# Nanobody design against a Chloroflexota cysteine methyltransferase

The target is a cysteine methyltransferase from Chloroflexota.

Target sequence: MNEQAASPELPLYERIYALVCQIPPGRVATYGQIANIVGGCSARLVGYAMAALRNMERPEVPWQRVINRSGKISIHDPIGKYHQRELLEQEGVYFDRNDQIDFKEFGWLGPP

Starting nanobody sequence: EVQLVESGGGLVQAGGSLRLSCVASGIIIRRHMLAWYRQPPGNERDWVATIIGDLTFYADSVKGRFTVSRDNAKNTLYLQMNSLEPEDTATYYCWDYKKRIWGQGTLVTVSS

Structure prediction before any mutation:
């Protein structure tokens, strides 16, 4: 009579979102940095997890703070790209004339 | 070589408290997502708690009774277990999501 169900593990996407929630305002992380800390996933999968937020009621997850390793916004859609840039600029993040963010100034060093 | 070494298990009466430790070597726990799991006798390993930075997550069965924490200076993960019940009897393991490694486990027996 051992009928108790095993407790479900925190799903991979929820672990990604939990980590992203720890990026402070005005700081940015790369998809690869997030993947490396979470473990068991790729930078591409982190990208999919960020994109999936469009269909969720998860406003607390600061997806805008995740950018590519070149310091640029990866979104190709001009409306989405402008939206991410606007959110980051409201947090005090600066884009240079090449539309790049300086990781020395704005890069996240990982969770506390 | 990465190692996780659990300790602090033992025999405790129902209603009692116990604190488990997981000492890590070969990694810096501040930069890792870590978890506690437990394996009741004759059953599968069940997720107990996860910690990343200042965020913690708990299985419903332990919420309010168990607290996961860490001491970065000692490179040690803790699990404070209060209001213990016989159903908490299990071998407890710590888990590193990035390295995908387990410790050896520490046995907790809760008697009536």
């Amino acid at each position: 009579m051992n009928e108790q169900a095993a407790s479900p593990e925190l799903p991979l996407y929820e672990r990604i979102y939990a980590l992203v929630c720890q990026i402070p305002p005005g700081r940015v992380a790369t998809y690869g940095q997030i993947a490396n800390i979470v473990g068991g996933c790729s930078a591409r999968l982190v990208g999919y997890a960020m994109a999936a937020l469009r269909n969720m009621e998860r406003p607390e997850v600061p997806w805008q703070r995740v950018i590519n390793r070149s310091g640029k916004i990866s979104i190709h859609d001009p409306i989405g790209k402008y939206h991410q840039r606007e959110l980051l600029e409201q947090e005090g993040v600066y884009f240079d004339r090449n539309d790049q963010i300086d990781f020395k100034e704005f890069g996240w060093l990982g969770p506390p | 070589e990465v190692q996780l070494v659990e300790s602090g298990g033992g025999l405790v009466q129902a209603g009692g408290s116990l604190r488990l430790s997981c000492v890590a070597s070969g990694i810096i726990i501040r930069r890792h997502m870590l978890a506690w799991y437990r394996q009741p006798p004759g059953n599968e390993r069940d997720w107990v708690a996860t910690i990343i930075g200042d965020l913690t997550f708990y299985a419903d069965s332990v919420k309010g009774r168990f607290t996961v924490s860490r001491d970065n200076a000692k490179n040690t993960l803790y699990l404070q277990m209060n209001s213990l019940e016989p159903e908490d009897t299990a071998t407890y393991y710590c888990w590193d999501y990035k390295k995908r490694i387990w410790g050896q486990g520490t046995l907790v027996t809760v008697s009536s």

Every structure and binding outcome described here is a computational prediction, not a measurement.

Mutant 1. When Gly53His is introduced into the starting nanobody, predicted binding declines sharply. Binder Gly53, in CDR2, lies just within reach of target Gln22, Pro111 and Pro112. With histidine there, the binder cannot be placed on the target with confidence. Glycine has no side chain and allows unusual backbone angles, so the ring may crowd the target or strain the loop. The change is dropped.

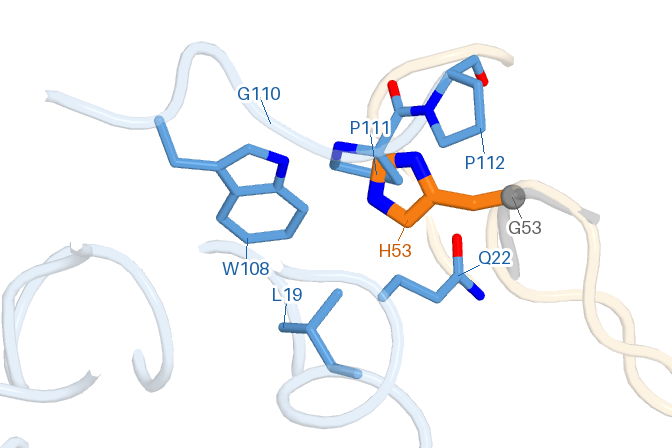
Gly53His laid onto the earlier design's pose, with the old residue in gray, the new side chain in orange, and target residues including Gln22, Pro111 and Pro112 in blue. The close-ups each come from a single predicted structure, whose polar contacts are dashed; the text follows the consensus of the predictions, so the two can differ.

Mutant 2. Leu55Phe is expected to weaken the complex relative to the starting design. Binder Leu55, also in CDR2, rests against Ala18 and Gln22 on a target helix, whereas the mutant has no reliable bound arrangement. Both side chains are hydrophobic, so the larger, stiffer ring may simply fit less well against the helix. Leucine stays.

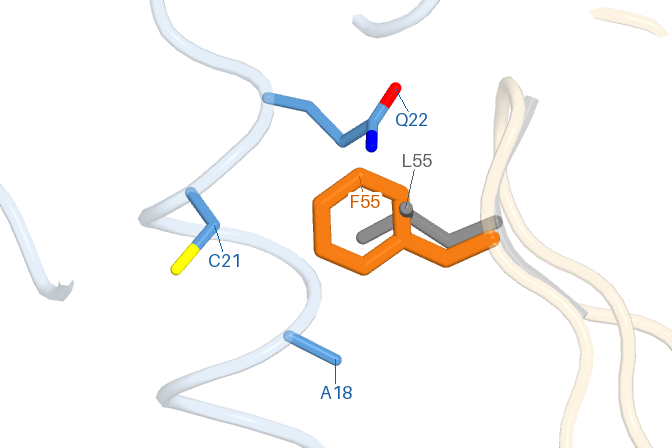
Leu55Phe beside target Ala18, Cys21 and Gln22.

Mutant 3. For Gly53Ser + Leu55Ile, we'd expect binding to be weaker than the starting design's. Both original residues border target Gln22, and the mutant's contacts are uncertain. Serine adds a small polar side chain and isoleucine moves a branch closer to the backbone. Either could disturb CDR2, but their effects cannot be separated, and neither is kept.

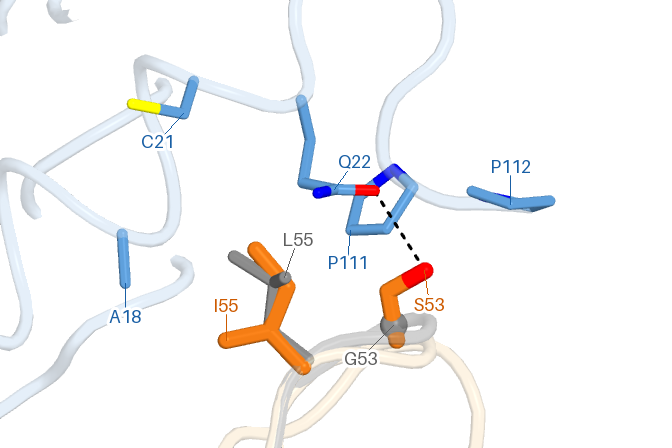
Gly53Ser + Leu55Ile with target Ala18, Cys21, Gln22, Pro111 and Pro112.

Mutant 4. Taken on its own, Ile52Gly is predicted to disfavor binding strongly compared with the starting design. Binder Ile52, in CDR2, nestles against target Leu19 and Pro111 and makes a backbone hydrogen bond to target Gln22. The mutant finds no convincing position on the target. Glycine removes the hydrophobic bridge between the target's helix and its C-terminal tail, and may also loosen the loop. Isoleucine stays.

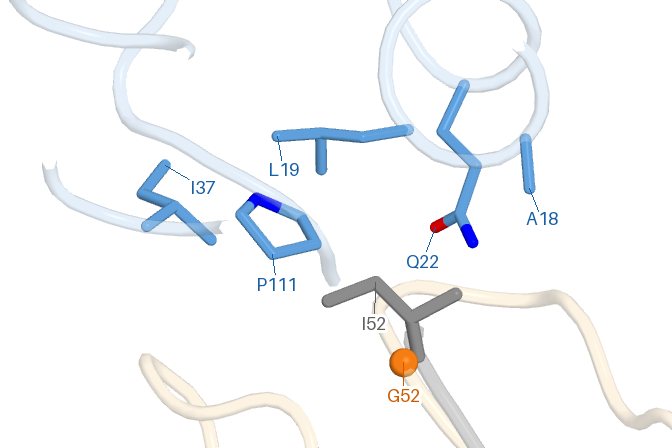
Ile52Gly laid onto the earlier pose, near target Leu19, Gln22, Ile37 and Pro111.

Mutant 5. Arg31Leu is worth a look, because it greatly improves predicted binding over the starting design. In CDR1, binder Arg31 only grazes target Ile37, and Leu31 adds equally light contacts with target Leu109, Gly110 and Pro111. The firmer gains are next door. Binder Arg30 now hydrogen-bonds to the backbone of target Leu109 and lies against target Pro111, while binder Met33 and target Ile37 form a backbone-to-backbone hydrogen bond. Leucine plausibly suits this nonpolar patch better than a charged side chain does, letting the whole loop settle. This mutant becomes the best design so far.

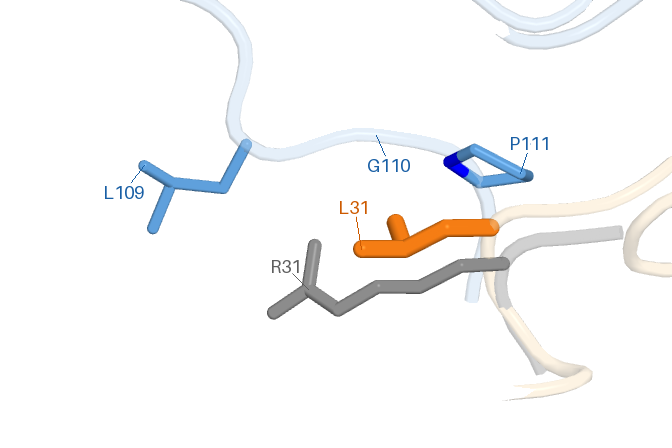
Arg31Leu beside target Leu109, Gly110 and Pro111.

Mutant 6. Carrying Leu31Tyr + Gly53Tyr, the nanobody is predicted to bind much more weakly than the best design so far. Binder Leu31 and Gly53 both brush the target's tail around Pro111, and the mutant's placement is unresolved. Two large rings near the same short segment may be more than it can accommodate. Both changes are discarded.

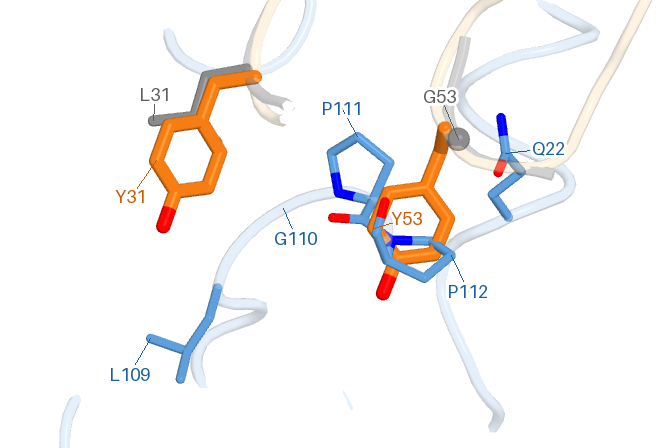
Leu31Tyr + Gly53Tyr laid onto the earlier pose, with target Gln22 and Leu109 through Pro112.

Mutant 7. When Met33Arg is introduced into the best design so far, modelled binding falls steeply. Binder Met33, in CDR1, lies against target Arg15 and Val38, with its backbone bonded to that of target Ile37. No dependable complex emerges with arginine. A likely reason is that it puts a positive charge beside target Arg15, where methionine offers a flexible, nonpolar surface. Methionine stays.

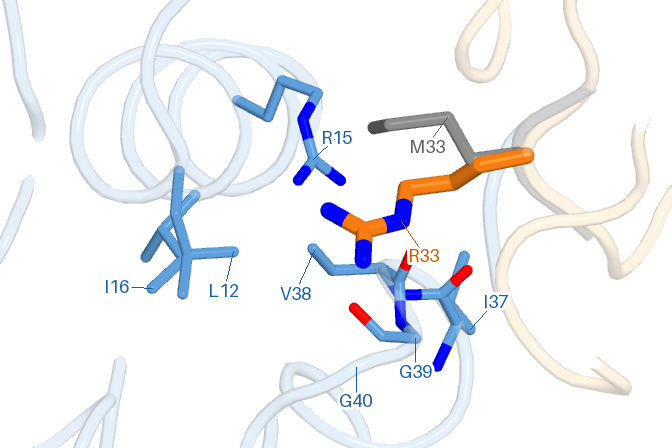
Met33Arg laid onto the earlier pose, among target residues including Arg15, Ile37 and Val38.

Mutant 8. Gly53Asn + Leu55His is expected to make the complex far weaker than that of the best design so far. Binder Gly53 sits near target Gln22 and the tail prolines, and binder Leu55 covers target Ala18 and Gln22. The new contacts cannot be assigned. Added bulk at position 53 could be enough to explain the loss, although histidine at 55 may contribute. Neither change is kept.

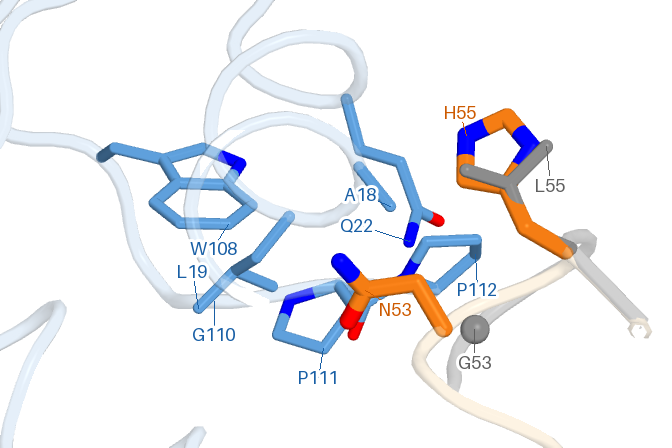
Gly53Asn + Leu55His laid onto the earlier pose, near target Ala18, Gln22, Pro111 and Pro112.

Mutant 9. For Tyr97Phe, we'd expect weaker binding than for the best design so far. Binder Tyr97, in CDR3, presses against target Glu9 and Arg15 and hydrogen-bonds to that glutamate. Phenylalanine keeps the packing but loses the hydrogen bond, and binder Met33 also loses its contact with target Val38. The two side chains differ only by a hydroxyl, which suggests that this site rewards a donor for the carboxylate. Tyrosine stays.

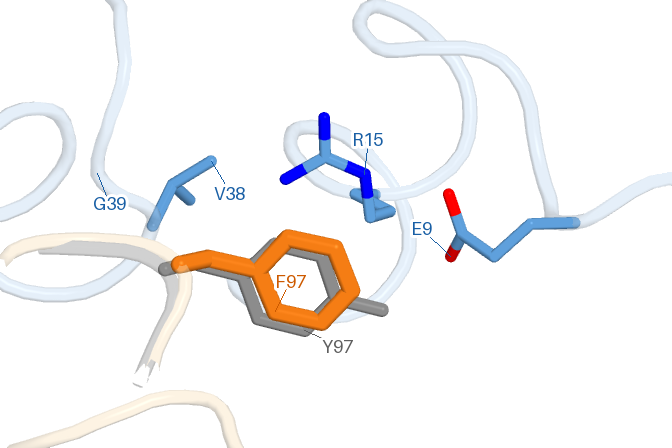
Tyr97Phe with target Glu9, Arg15, Val38 and Gly39.

Mutant 10. On its own, Gly53Pro appears in the prediction to disfavor binding heavily relative to the best design so far. Glycine's light contacts with target Gln22, Pro111 and Pro112 give way to an uncertain binding position. Proline both adds bulk and restricts the backbone, so either crowding or a distorted turn could be responsible. Glycine stays.

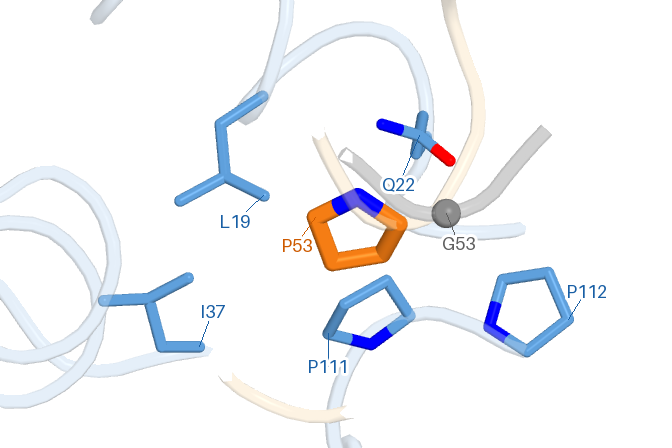
Gly53Pro laid onto the earlier pose, with target Leu19, Gln22, Ile37, Pro111 and Pro112.

Mutant 11. Leu31Tyr is worth a look, because it impairs predicted binding compared with the best design so far. Tyrosine still skims target Ile37 and Leu109 but no longer reaches Gly110 or Pro111. Binder Arg30 and Met33 lose their packing against target Pro111 and Val38, respectively, and a backbone hydrogen bond between binder Asp60 and target Ser7 disappears. The larger ring may shift how the binder sits, and it is not kept. The loss is milder than in mutant 6, which points to an added cost from Gly53Tyr there.

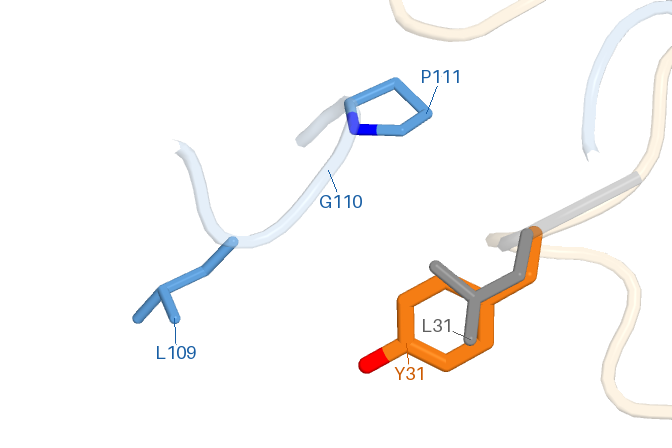
Leu31Tyr beside target Leu109, Gly110 and Pro111.

Mutant 12. Carrying Leu31Pro, the nanobody is expected to be a much weaker binder than the best design so far. Proline keeps faint contact with target Ile37 and Pro111 but none with Leu109 or Gly110. The interactions that binder Arg30 and Met33 gain in mutant 5 all vanish. This supports the idea that position 31 acts by positioning its neighbors, which proline's constrained backbone may prevent. Leucine stays.

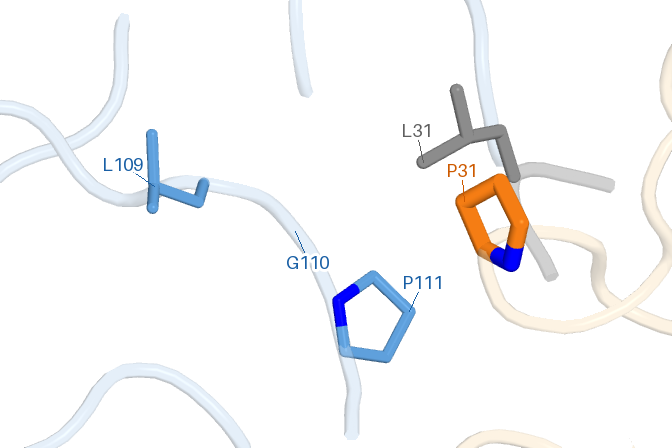
Leu31Pro beside target Leu109, Gly110 and Pro111.

Mutant 13. When Arg30Ser is introduced into the best design so far, computed binding declines sharply. Binder Arg30, in CDR1, hydrogen-bonds to the backbone of target Leu109 and Pro111 and lies along target Pro111 and Pro112. The mutant has no well-defined place on the target. Arginine's long side chain can donate hydrogen bonds to exposed backbone carbonyls, and serine is probably too short to do the same here. The change is dropped.

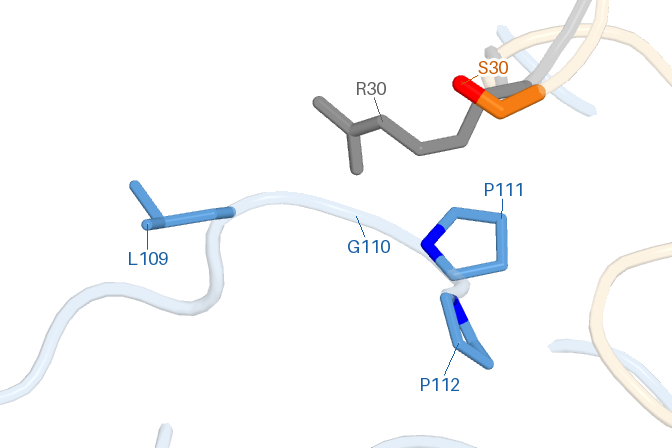
Arg30Ser with target Leu109, Gly110, Pro111 and Pro112.

Mutant 14. Arg30Tyr + Tyr97Leu is expected to weaken the complex greatly relative to the best design so far. The changes replace both the arginine that holds the target's tail and the tyrosine that meets target Glu9 and Arg15. The resulting model is too uncertain to read contacts from. Mutants 9 and 13 suggest that both positions are sensitive, but the share of each is unknown here. Neither change is kept.

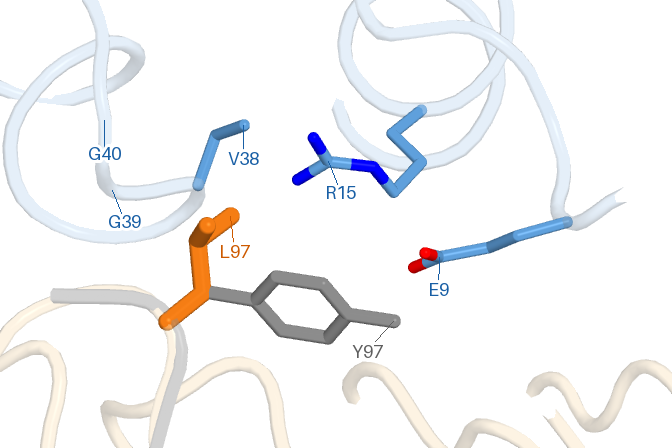
Tyr97Leu laid onto the earlier pose, with target Glu9, Arg15, Val38, Gly39 and Gly40.

Mutant 15. For Leu55Gly + Ala59Lys, we'd expect stronger binding than for the best design so far. Both changes lie in CDR2. Binder position 55 gives up its packing against target Ala18 and Gln22, leaving only a glancing contact with the latter. Binder Ala59 just reaches target Ser7, whereas Lys59 has no consistent partner, and the backbone hydrogen bond between binder Asp60 and target Ser7 is lost. These contacts do not explain the gain, and neither change is tested alone. Both are carried forward with Arg31Leu as the best design so far.

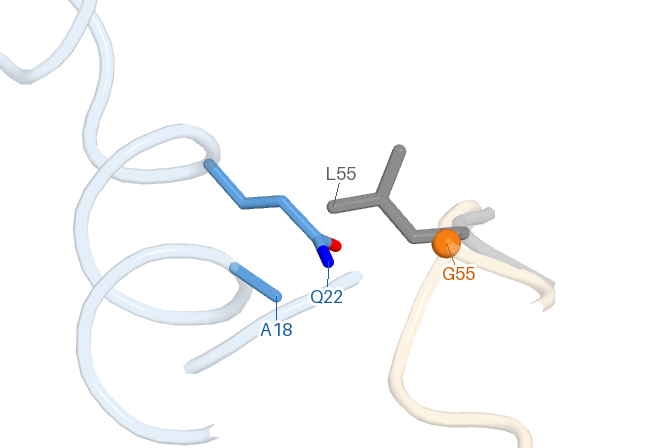
Leu55Gly beside target Ala18 and Gln22.

Mutant 16. Taken together, Gly53Arg + Phe57Tyr is predicted to disfavor binding strongly compared with the best design so far. In CDR2, binder Phe57 sits against target Leu10 and Ala18, while binder Gly53 borders target Gln22, Pro111 and Pro112. The mutant cannot be positioned reliably. Arginine may crowd the turn, and tyrosine brings a hydroxyl to a nonpolar patch. Every mutant that replaces Gly53 loses ground, so this one says little about Phe57Tyr alone. Both changes are dropped.

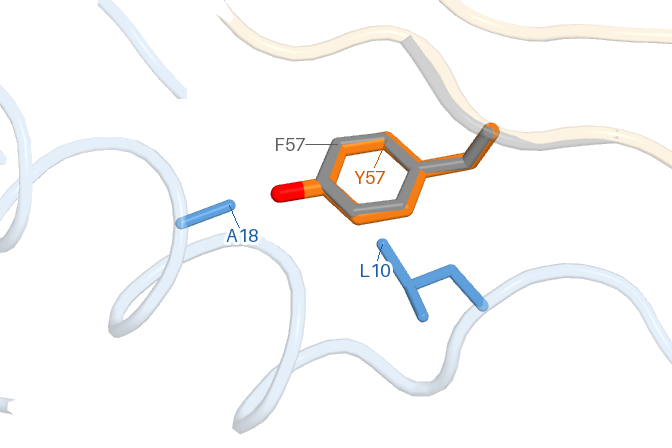
Phe57Tyr laid onto the earlier pose, with target Leu10 and Ala18.

The best design overall is mutant 15, which carries Arg31Leu + Leu55Gly + Ala59Lys. It is predicted to bind far better than the starting nanobody, and its interface is modelled with confidence.

Final sequence: EVQLVESGGGLVQAGGSLRLSCVASGIIIRLHMLAWYRQPPGNERDWVATIIGDGTFYKDSVKGRFTVSRDNAKNTLYLQMNSLEPEDTATYYCWDYKKRIWGQGTLVTVSS

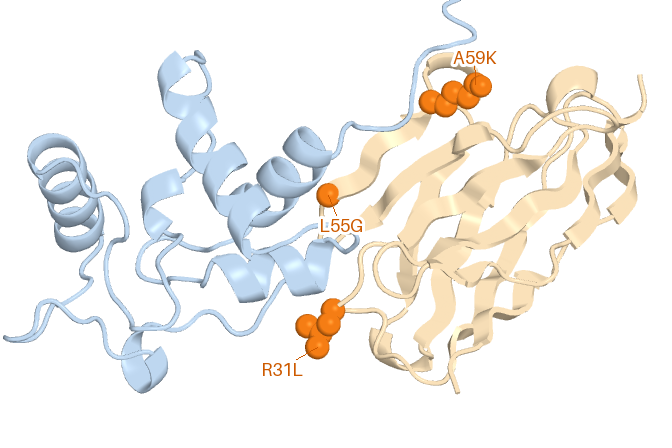
The whole final complex, with the target in pale blue, the binder in pale orange and the side chains that differ from the start as orange spheres.

Near the target's C-terminal tail, the predictions favor a long hydrogen-bond donor at binder position 30 (arginine) and a medium-sized aliphatic side chain at 31 (leucine). Along the target's helices, they favor nonpolar binder residues: Met33 against target Arg15 and Val38, and Ile52 against target Leu19 and Ile37, followed by glycine at 53. Binder position 97 does best with tyrosine, whose ring and hydroxyl both engage target Glu9. Binder Gly55 and Lys59 are favored as a pair, for reasons that remain unclear.

The rest of the modelled interface is never varied in isolation. Binder Trp47 lays its aromatic ring against target Pro8 and Glu9, and binder Phe57 does so against target Leu10 and Ala18. Hydrogen bonds join binder Tyr37 to target Glu9, binder Asp54 to target Gln22, binder Arg70 to the backbone of target Pro112, and binder Lys98 to target Asn36.

In the binder, the predictions argue against replacing Gly53, shortening Arg30 or Ile52, putting a positive charge at 33 or removing the hydroxyl at 97. They also disfavor phenylalanine at 55, and arginine, tyrosine or proline at 31.